An arginine-rich surface poses a mixed chemical problem. Each arginine ends in a positive charge that can pair with a carboxylate, but its flat head and hydrocarbon stem can also lie against nonpolar groups. The site on this target, a secreted protein from Stenotrophomonas (possibly a single domain of it), combined many such arginines with amide and hydrophobic side chains, spread over helices and loops.

Target sequence: MTGRRLLVLLMLLWPGVLLAEQTAQMSAAYQPDTGRKDIDAGLVDINYYVERHPDAFVDALHHQSGVARPQLQQWLQQPGRQAADLYLACQLAVIVEQPCQQLLQARDAAGDEGWQAALQAQQIRLDNRQWRALRQAIVRSYQVWARPLPQRLRGG

The starting design was a 91-residue minibinder that faced the site mainly with its beta strands.

Starting sequence: MVEFKIKDKNQPFPGDIIIDKFNGLYYVDGDFDAKDEKEAKKVAKDIKKRFSDKSKVGDIYFDYYEDNGNLVVFFFTSFSAEEVEKRLLKN

A model of the two together, with the target as the first chain:
């Protein structure tokens, strides 16, 4: 038993490369396309937050939107659901005084065309105060979560 | 939360500003009127001058949305809300 080749060490290097490439692909896939760079940056980051803190996400969104926790959980668990799309639908619902379900359905119907298309289909055009209210709602969520704001929401 | 408006008759540029607390600092969120990108750049340059003290003011975000005639501005600051308002209203 001479230990002829220690090739086992080479097999340990392969999994890390594939994992990194797959993670980069997943990150590039979500594009909310609201037409507002600050809102989009918040939404992309909210997806990462919810992956790690789904209960805190549901609780905060319930308090901010008034939608019942079981309903939010049911929507969040739907196959193909982007958590940030649920978040935006329910926050916009408060601002434009429409049901969150209606806005979420409009977002789903828009598919790859994103939030600008979804809002256009609902004949919703936010004015500057409504866009600011949405930005402020996002900032308040980060305060509740004790989460640092992404760069495009804090400046620079 | 402090909210105020800048009107263009006697003020440097029109806008709507919200100032709120965030983790021991103030978060300043302003929407300023600008009819085109050239005007937006002039307003942004003026705002940078008013908040140039890097010991008190974090990085300032600017973005212009032509469809709404809206320059979005936000930053963190250790200035008080009163000092922020004073600096924005100064001619």
């Amino acid at each position: 038993m001479t230990g002829r080749r220690l090739l086992v060490l080479l097999m340990l290097l392969w999994p890390g490369v594939l994992l990194a490439e797959q993670t980069a692909q997943m990150s590039a896939a979500y594009q909310p396309d609201t037409g507002r760079k600050d809102i989009d940056a918040g939404l992309v980051d909210i997806n990462y937050y919810v992956e790690r803190h789904p209960d805190a996400f549901v609780d905060a969104l319930h308090h901010q939107s008034g939608v019942a926790r079981p309903q939010l959980q049911q929507w969040l668990q739907q196959p193909g659901r982007q958590a940030a799309d649920l978040y935006l639908a329910c926050q916009l619902a408060v601002i434009v005084e429409q049901p969150c379900q209606q806005l979420l359905q409009a977002r789903d119907a828009a598919g790859d065309e994103g939030w600008q298309a979804a809002l256009q289909a609902q004949q919703i055009r936010l004015d500057n105060r409504q866009w600011r209210a949405l930005r402020q709602a996002i900032v308040r969520s980060y305060q509740v979560w004790a989460r640092p704001l992404p760069q495009r929401l804090r400046g620079g | 939360m402090v909210e105020f408006k800048i009107k263009d008759k006697n003020q440097p540029f029109p806008g709507d500003i919200i100032i709120d607390k965030f983790n021991g600092l103030y978060y300043v969120d302003g929407d300023f009127d600008a009819k085109d990108e050239k005007e937006a750049k002039k307003v942004a340059k003026d705002i940078k001058k008013r908040f140039s003290d890097k010991s008190k003011v974090g990085d300032i975000y600017f973005d212009y949305y032509e469809d709404n005639g809206n320059l979005v501005v936000f930053f963190f600051t250790s200035f008080s809300a009163e000092e922020v308002e004073k600096r924005l209203l100064k001619n």

All structures and effects on binding described here came from computational prediction, and none was measured at the bench. Each step mutated the parent sequence, meaning the best binder so far, and was judged against it.

## Step 1: Position 63

Asp63 to Asn was predicted to destabilize the complex. The aspartate had rested against target Lys37 and formed a salt bridge with it, whereas asparagine only grazed target Lys37, Asp38 and Arg152. Since the side chains are similar in shape, the missing charge was the likely cause, although contacts also shifted elsewhere.

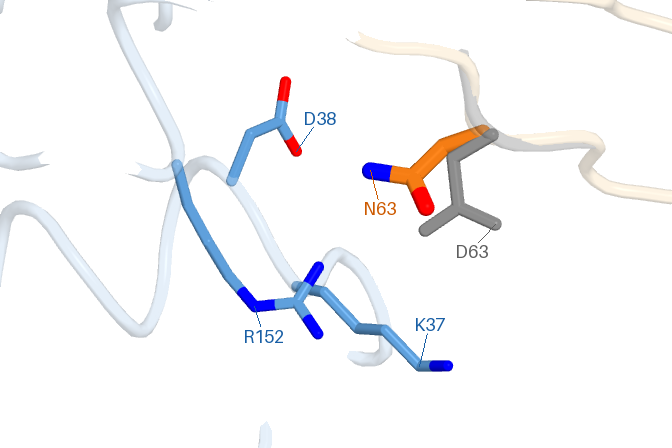
Asp63 to Asn, with the old side chain in gray, the new one in orange, and target Lys37, Asp38 and Arg152 in blue. The close-ups each come from a single predicted structure, whose polar contacts are dashed; only those that persist from model to model count as bonds in the text.

## Step 2: Position 29

Asp29 to Gly gave a far poorer predicted binder. From strand 3, the aspartate had packed and paired its charge with target Arg135 while hydrogen bonding to target Gln136. The variant could not be placed reliably on the target. Glycine removes the whole side chain and favors beta strands poorly, so lost contacts or a looser backbone may have been responsible.

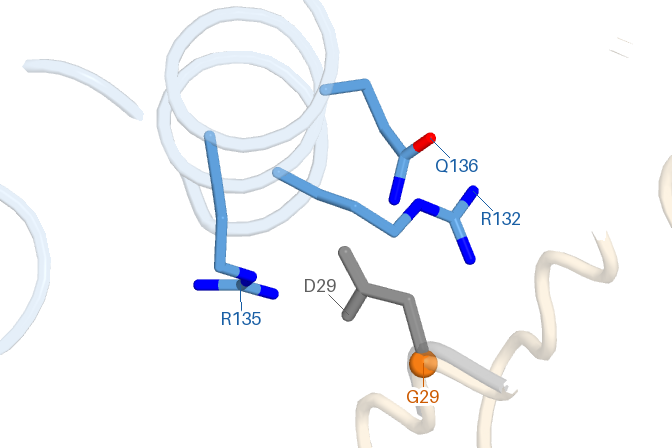
Asp29 to Gly, overlaid on the parent's pose, beside target Arg132, Arg135 and Gln136.

## Step 3: Positions 5, 18 and 31

Together, Lys5 to Arg, Ile18 to Phe and Asp31 to Glu were predicted to destabilize the complex greatly. In the parent, Lys5 sat near the like charge of target Arg129, Ile18 lay against target Arg132 and Gln136, and Asp31 paired with target Arg135. No trustworthy arrangement emerged for the variant. Every replacement was larger, which suggests crowding, but none could be blamed individually.

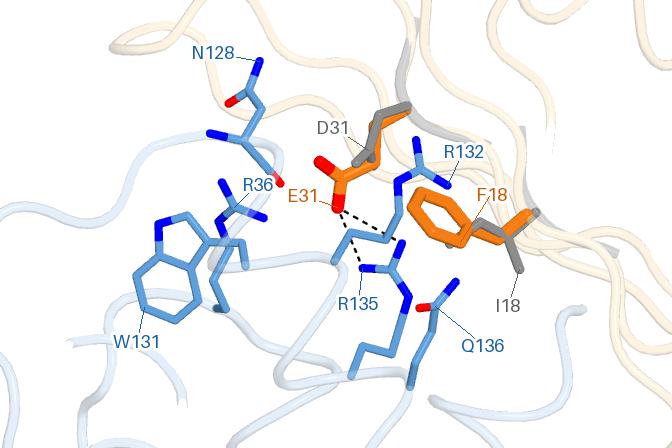
Asp31 to Glu and Ile18 to Phe, near target Asn128, Arg132, Arg135 and Gln136.

## Step 4: Position 65

With Tyr65 to Lys, the design became a much poorer predicted binder. The tyrosine had leaned on target Arg36 and hydrogen bonded to the backbone of target Lys37. The variant's binding geometry was uncertain, but losing a ring while adding a positive charge beside these basic residues was plausibly costly on both counts.

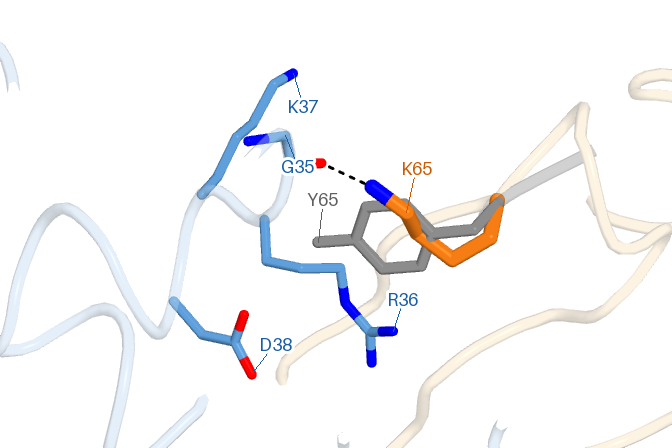
Tyr65 to Lys, beside target Gly35, Arg36, Lys37 and Asp38.

## Step 5: Positions 18, 27 and 70

The combination of Ile18 to Val, Tyr27 to Leu and Asn70 to Thr was a poorer predicted binder. Val18 kept contact with target Arg132 but lost Gln136. Leu27 still met target Val139 but, lacking a hydroxyl, gave up the hydrogen bond to the backbone of target Leu153. Thr70 added a hydrogen bond to target Asn128, which apparently did not offset these losses and others elsewhere.

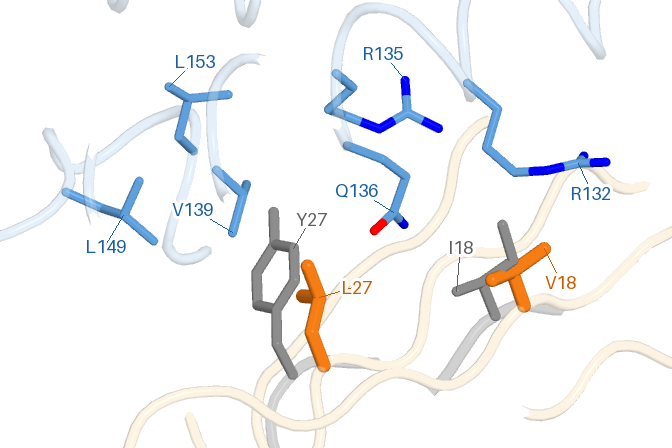
Tyr27 to Leu and Ile18 to Val, with target Arg132, Gln136, Val139 and Leu153.

## Step 6: Position 65

Tyr65 to Asp was predicted to destabilize the complex. Aspartate lost the tyrosine's hold on target Arg36 and Lys37 and merely brushed target Asn128. The salt bridges of binder Asp31 and Asp63 also disappeared. The penalty was smaller than for lysine, suggesting that this basic patch tolerated a negative charge better, although neither charge replaced the ring.

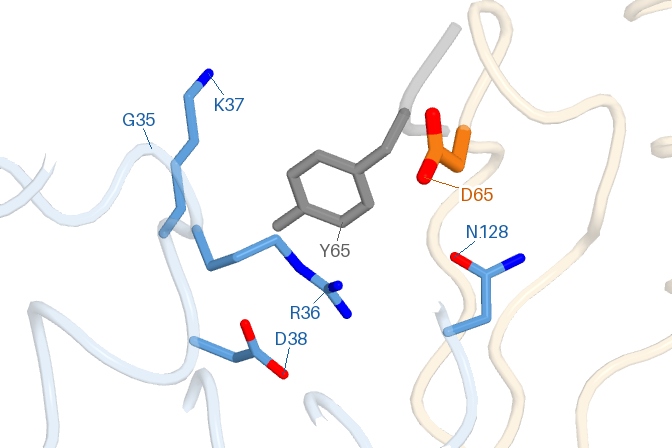
Tyr65 to Asp, with target Arg36, Lys37, Asp38 and Asn128.

## Step 7: Position 22

Mutating Phe22 to Arg produced a far poorer predicted binder. The phenyl ring had nestled against target Val139, Gln143 and Leu149, and the variant had no dependable placement. Arginine probably suited this largely nonpolar patch badly, because burying a charge means stripping away its water.

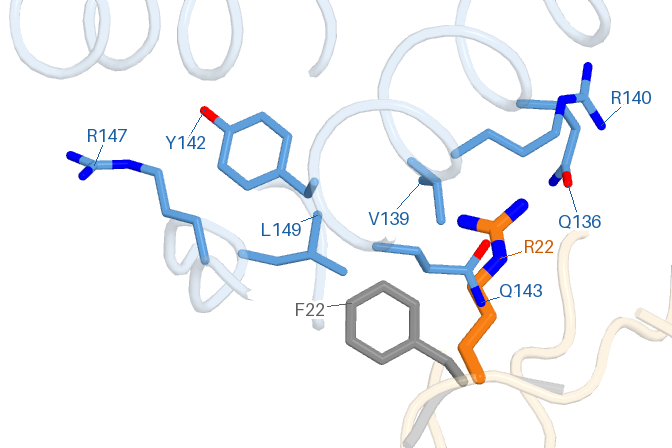
Phe22 to Arg, overlaid on the parent's pose, near target Val139, Arg140, Gln143 and Leu149.

## Step 8: Position 27

Tyr27 to Glu was predicted to destabilize the complex severely. Tyrosine had both covered target Val139 and reached the backbone of target Leu153. The prediction left the new contacts unresolved, but a shorter, charged side chain seemed ill equipped for either job.

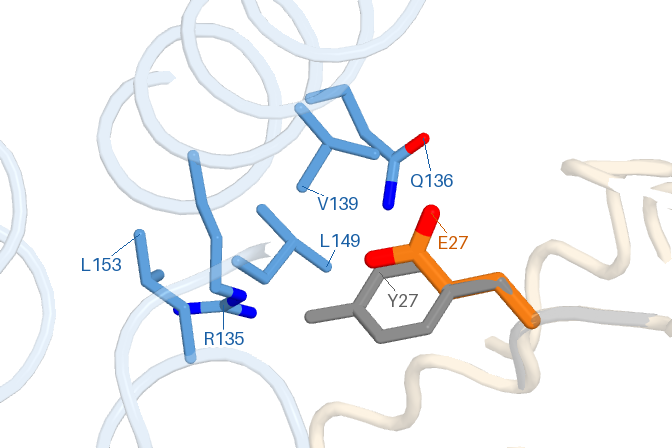
Tyr27 to Glu, overlaid on the parent's pose, near target Gln136, Val139 and Leu153.

## Step 9: Positions 60, 61 and 65

Ile60 to Thr, Tyr61 to Glu and Tyr65 to Arg jointly made a much poorer predicted binder. Ile60 had only skimmed target Gly155 and Gly156, while Tyr61 had packed against target Asp38, Arg152 and Gly155. No convincing complex was found. Another cation at position 65 echoed step 4, although placing glutamate near target Asp38 may also have hurt.

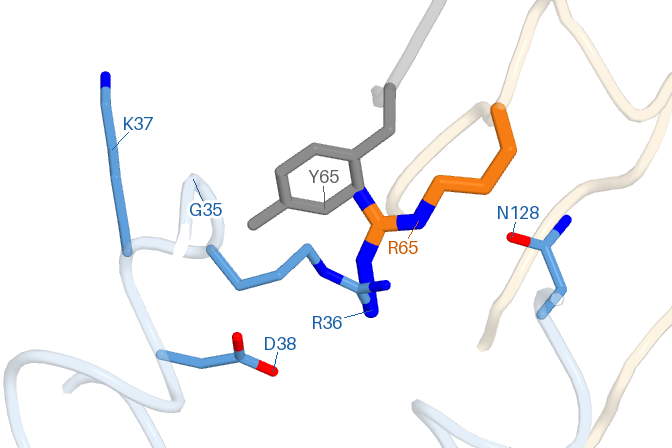
Tyr65 to Arg, beside target Arg36, Lys37 and Asp38.

## Step 10: Positions 18, 29 and 61

Ile18 to Leu, Asp29 to His and Tyr61 to Met left predicted binding about the same, and the parent sequence was retained. Leu18 preserved the isoleucine's contacts, and Met61 kept target Arg152 and Gly155 while losing Asp38. His29 lay against target Arg132 and Arg135 without the aspartate's salt bridge or hydrogen bond.

Elsewhere, binder Asp20 engaged target Gln136 and Arg140, while binder Asp31 and Asp63 lost their salt bridges. Gains and losses may have cancelled. Set beside step 2, this hinted that packing at position 29 could partly stand in for charge.

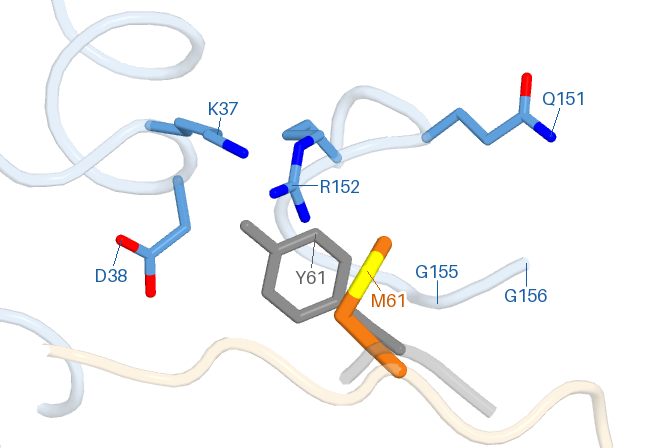
Tyr61 to Met, with target Asp38, Arg152 and Gly155.

## Step 11: Positions 3, 67 and 76

Glu3 to Lys, Asp67 to Asn and Phe76 to Val were together predicted to destabilize the complex greatly. Glu3 had lacked a consistent partner and Asp67 had scarcely reached target Arg125, but Phe76 had rested on target Leu149 and Arg154. The variant's position was uncertain. Losing the ring was a plausible cause, as was making the binder more positive against a basic site.

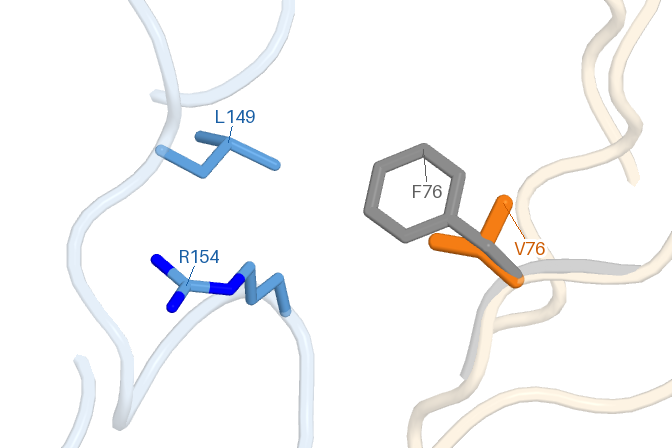
Phe76 to Val, overlaid on the parent's pose, beside target Leu149 and Arg154.

## Step 12: Position 67

Asp67 to Glu made no appreciable difference to predicted binding and was not kept. The longer side chain reached target Arg125 to pack and form a salt bridge, while binder Asp63 stopped packing against target Lys37. An ion pair made from a loop may barely repay its cost in lost hydration and mobility.

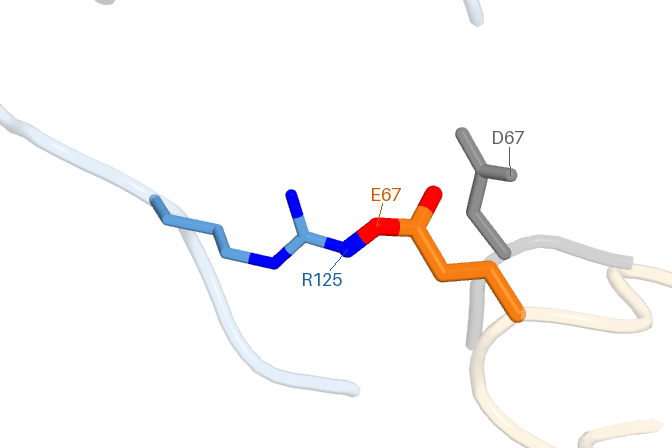
Asp67 to Glu, beside target Arg125.

## Step 13: Position 70

Asn70 to Val was predicted to stabilize the complex, and it entered the parent sequence. Both side chains lay against target Asn128, so the local contacts did not explain the gain. Valine favors beta strands and may have steadied strand 5. Elsewhere, binder Asp29 acquired a salt bridge with target Arg132.

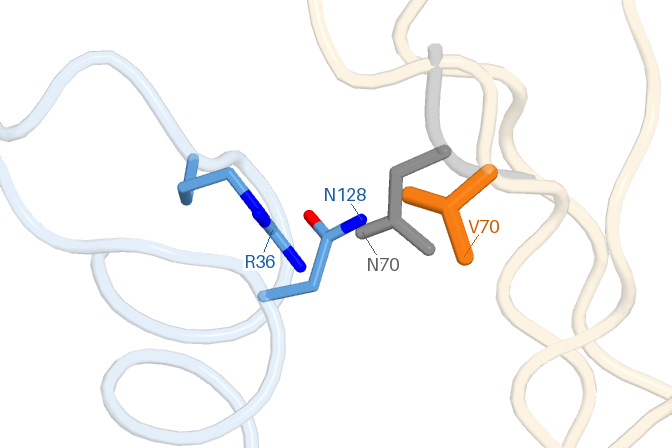
Asn70 to Val, with target Arg36 and Asn128.

## Step 14: Positions 68, 70 and 72

Asn68 to Gly, Val70 to Thr and Val72 to Ile yielded a far poorer predicted binder. Gly68 lost the asparagine's packing and hydrogen bonding with target Asn128, and Thr70 traded packing on that residue for a hydrogen bond. Position 72 remained marginal to the interface. A weaker grip around target Asn128 was a reasonable explanation, although the mutations were not tested separately.

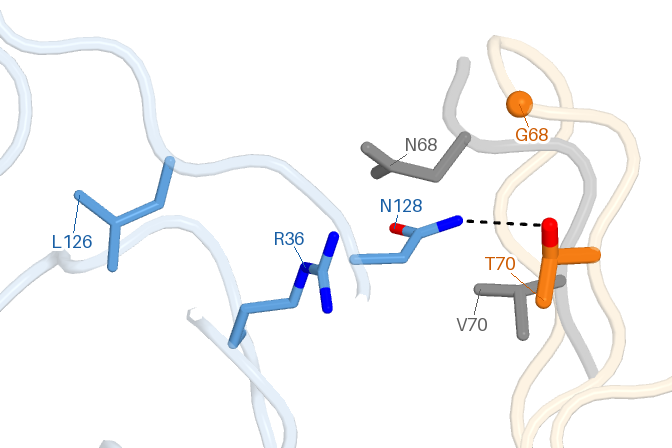
Asn68 to Gly and Val70 to Thr, near target Arg36, Leu126 and Asn128.

## Step 15: Positions 18, 20 and 60

Ile18 to Leu, Asp20 to Asn and Ile60 to Met gave a better predicted binder, and all were carried forward. In this parent, Ile18 had packed only against target Arg132, whereas leucine also reached target Gln136. Asn20 hydrogen bonded to that glutamine, where the aspartate had had no lasting contact. Position 60 went from a glancing touch to a hydrogen bond between its backbone and that of target Gly156.

Salt bridges also rearranged: binder Glu3 paired with target Arg129 and Arg132, and binder Asp16 with Arg129, while binder Asp29 lost its bridge to target Arg132 and binder Asp31 its bridge to target Arg135. No single mutation could be credited.

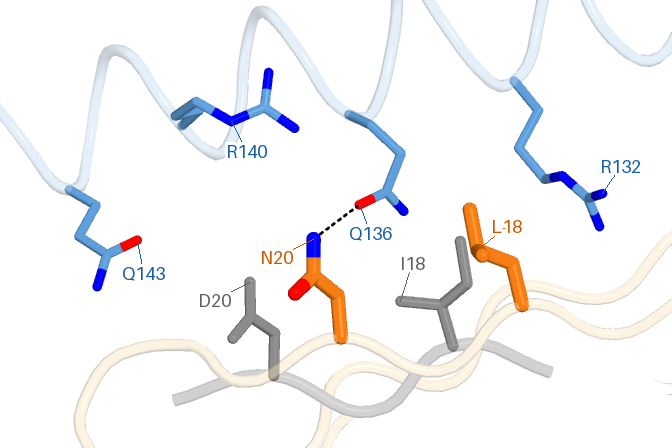
Ile18 to Leu and Asp20 to Asn, with target Arg132, Gln136, Arg140 and Gln143.

## Step 16: Position 31

Asp31 to Leu was predicted to stabilize the complex and was kept. With its salt bridge already gone, the aspartate had only light contact with target Asn128 and Arg132. Leucine settled against both and against target Arg129, probably exploiting the nonpolar parts of arginines whose charges were already paired with other binder residues.

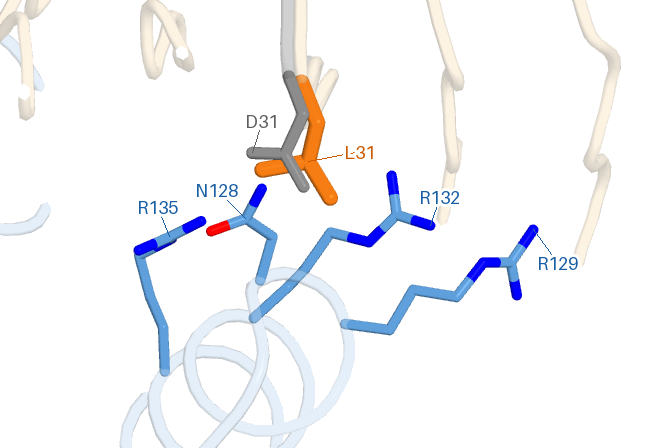
Asp31 to Leu, among target Asn128, Arg129, Arg132 and Arg135.

## What this target wants from a binder

The best design carried Ile18 to Leu, Asp20 to Asn, Asp31 to Leu, Ile60 to Met and Asn70 to Val. It was a far better predicted binder than the start, with a confidently modelled interface.

Final sequence: MVEFKIKDKNQPFPGDILINKFNGLYYVDGLFDAKDEKEAKKVAKDIKKRFSDKSKVGDMYFDYYEDNGVLVVFFFTSFSAEEVEKRLLKN

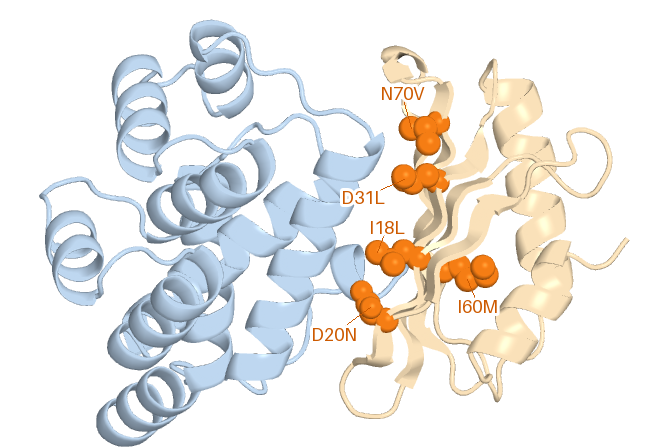
The final complex, with the target in pale blue, the binder in pale orange, and side chains that differ from the start as orange spheres.

The predictions favored an aromatic framework on the binder: Phe22 and Tyr27 around target Val139, and Tyr65 against target Arg36. Binder Phe76 had support only from a combined step, and Phe74 packed broadly but was never varied. Position 61 accepted methionine alongside other mutations.

Around this framework, they favored acids that met the target's cations, with binder Asp29 at Arg135, Asp63 at Lys37, and Glu3 and Asp16 at Arg129 and Arg132. Nonpolar packing complemented those pairs, most clearly from Leu31 and Val70, and possibly from Leu18. The amides of binder Asn20 and Asn68 supplied hydrogen bonds to target Gln136 and Asn128, respectively.

The predictions disfavored charged replacements for the rings at positions 22, 27 and 65, glycine at 29, and neutralizing Asp63. An extra salt bridge was no guarantee of progress, and where an acid had no charged partner, as at position 31, they preferred a hydrophobic side chain lying against the arginines.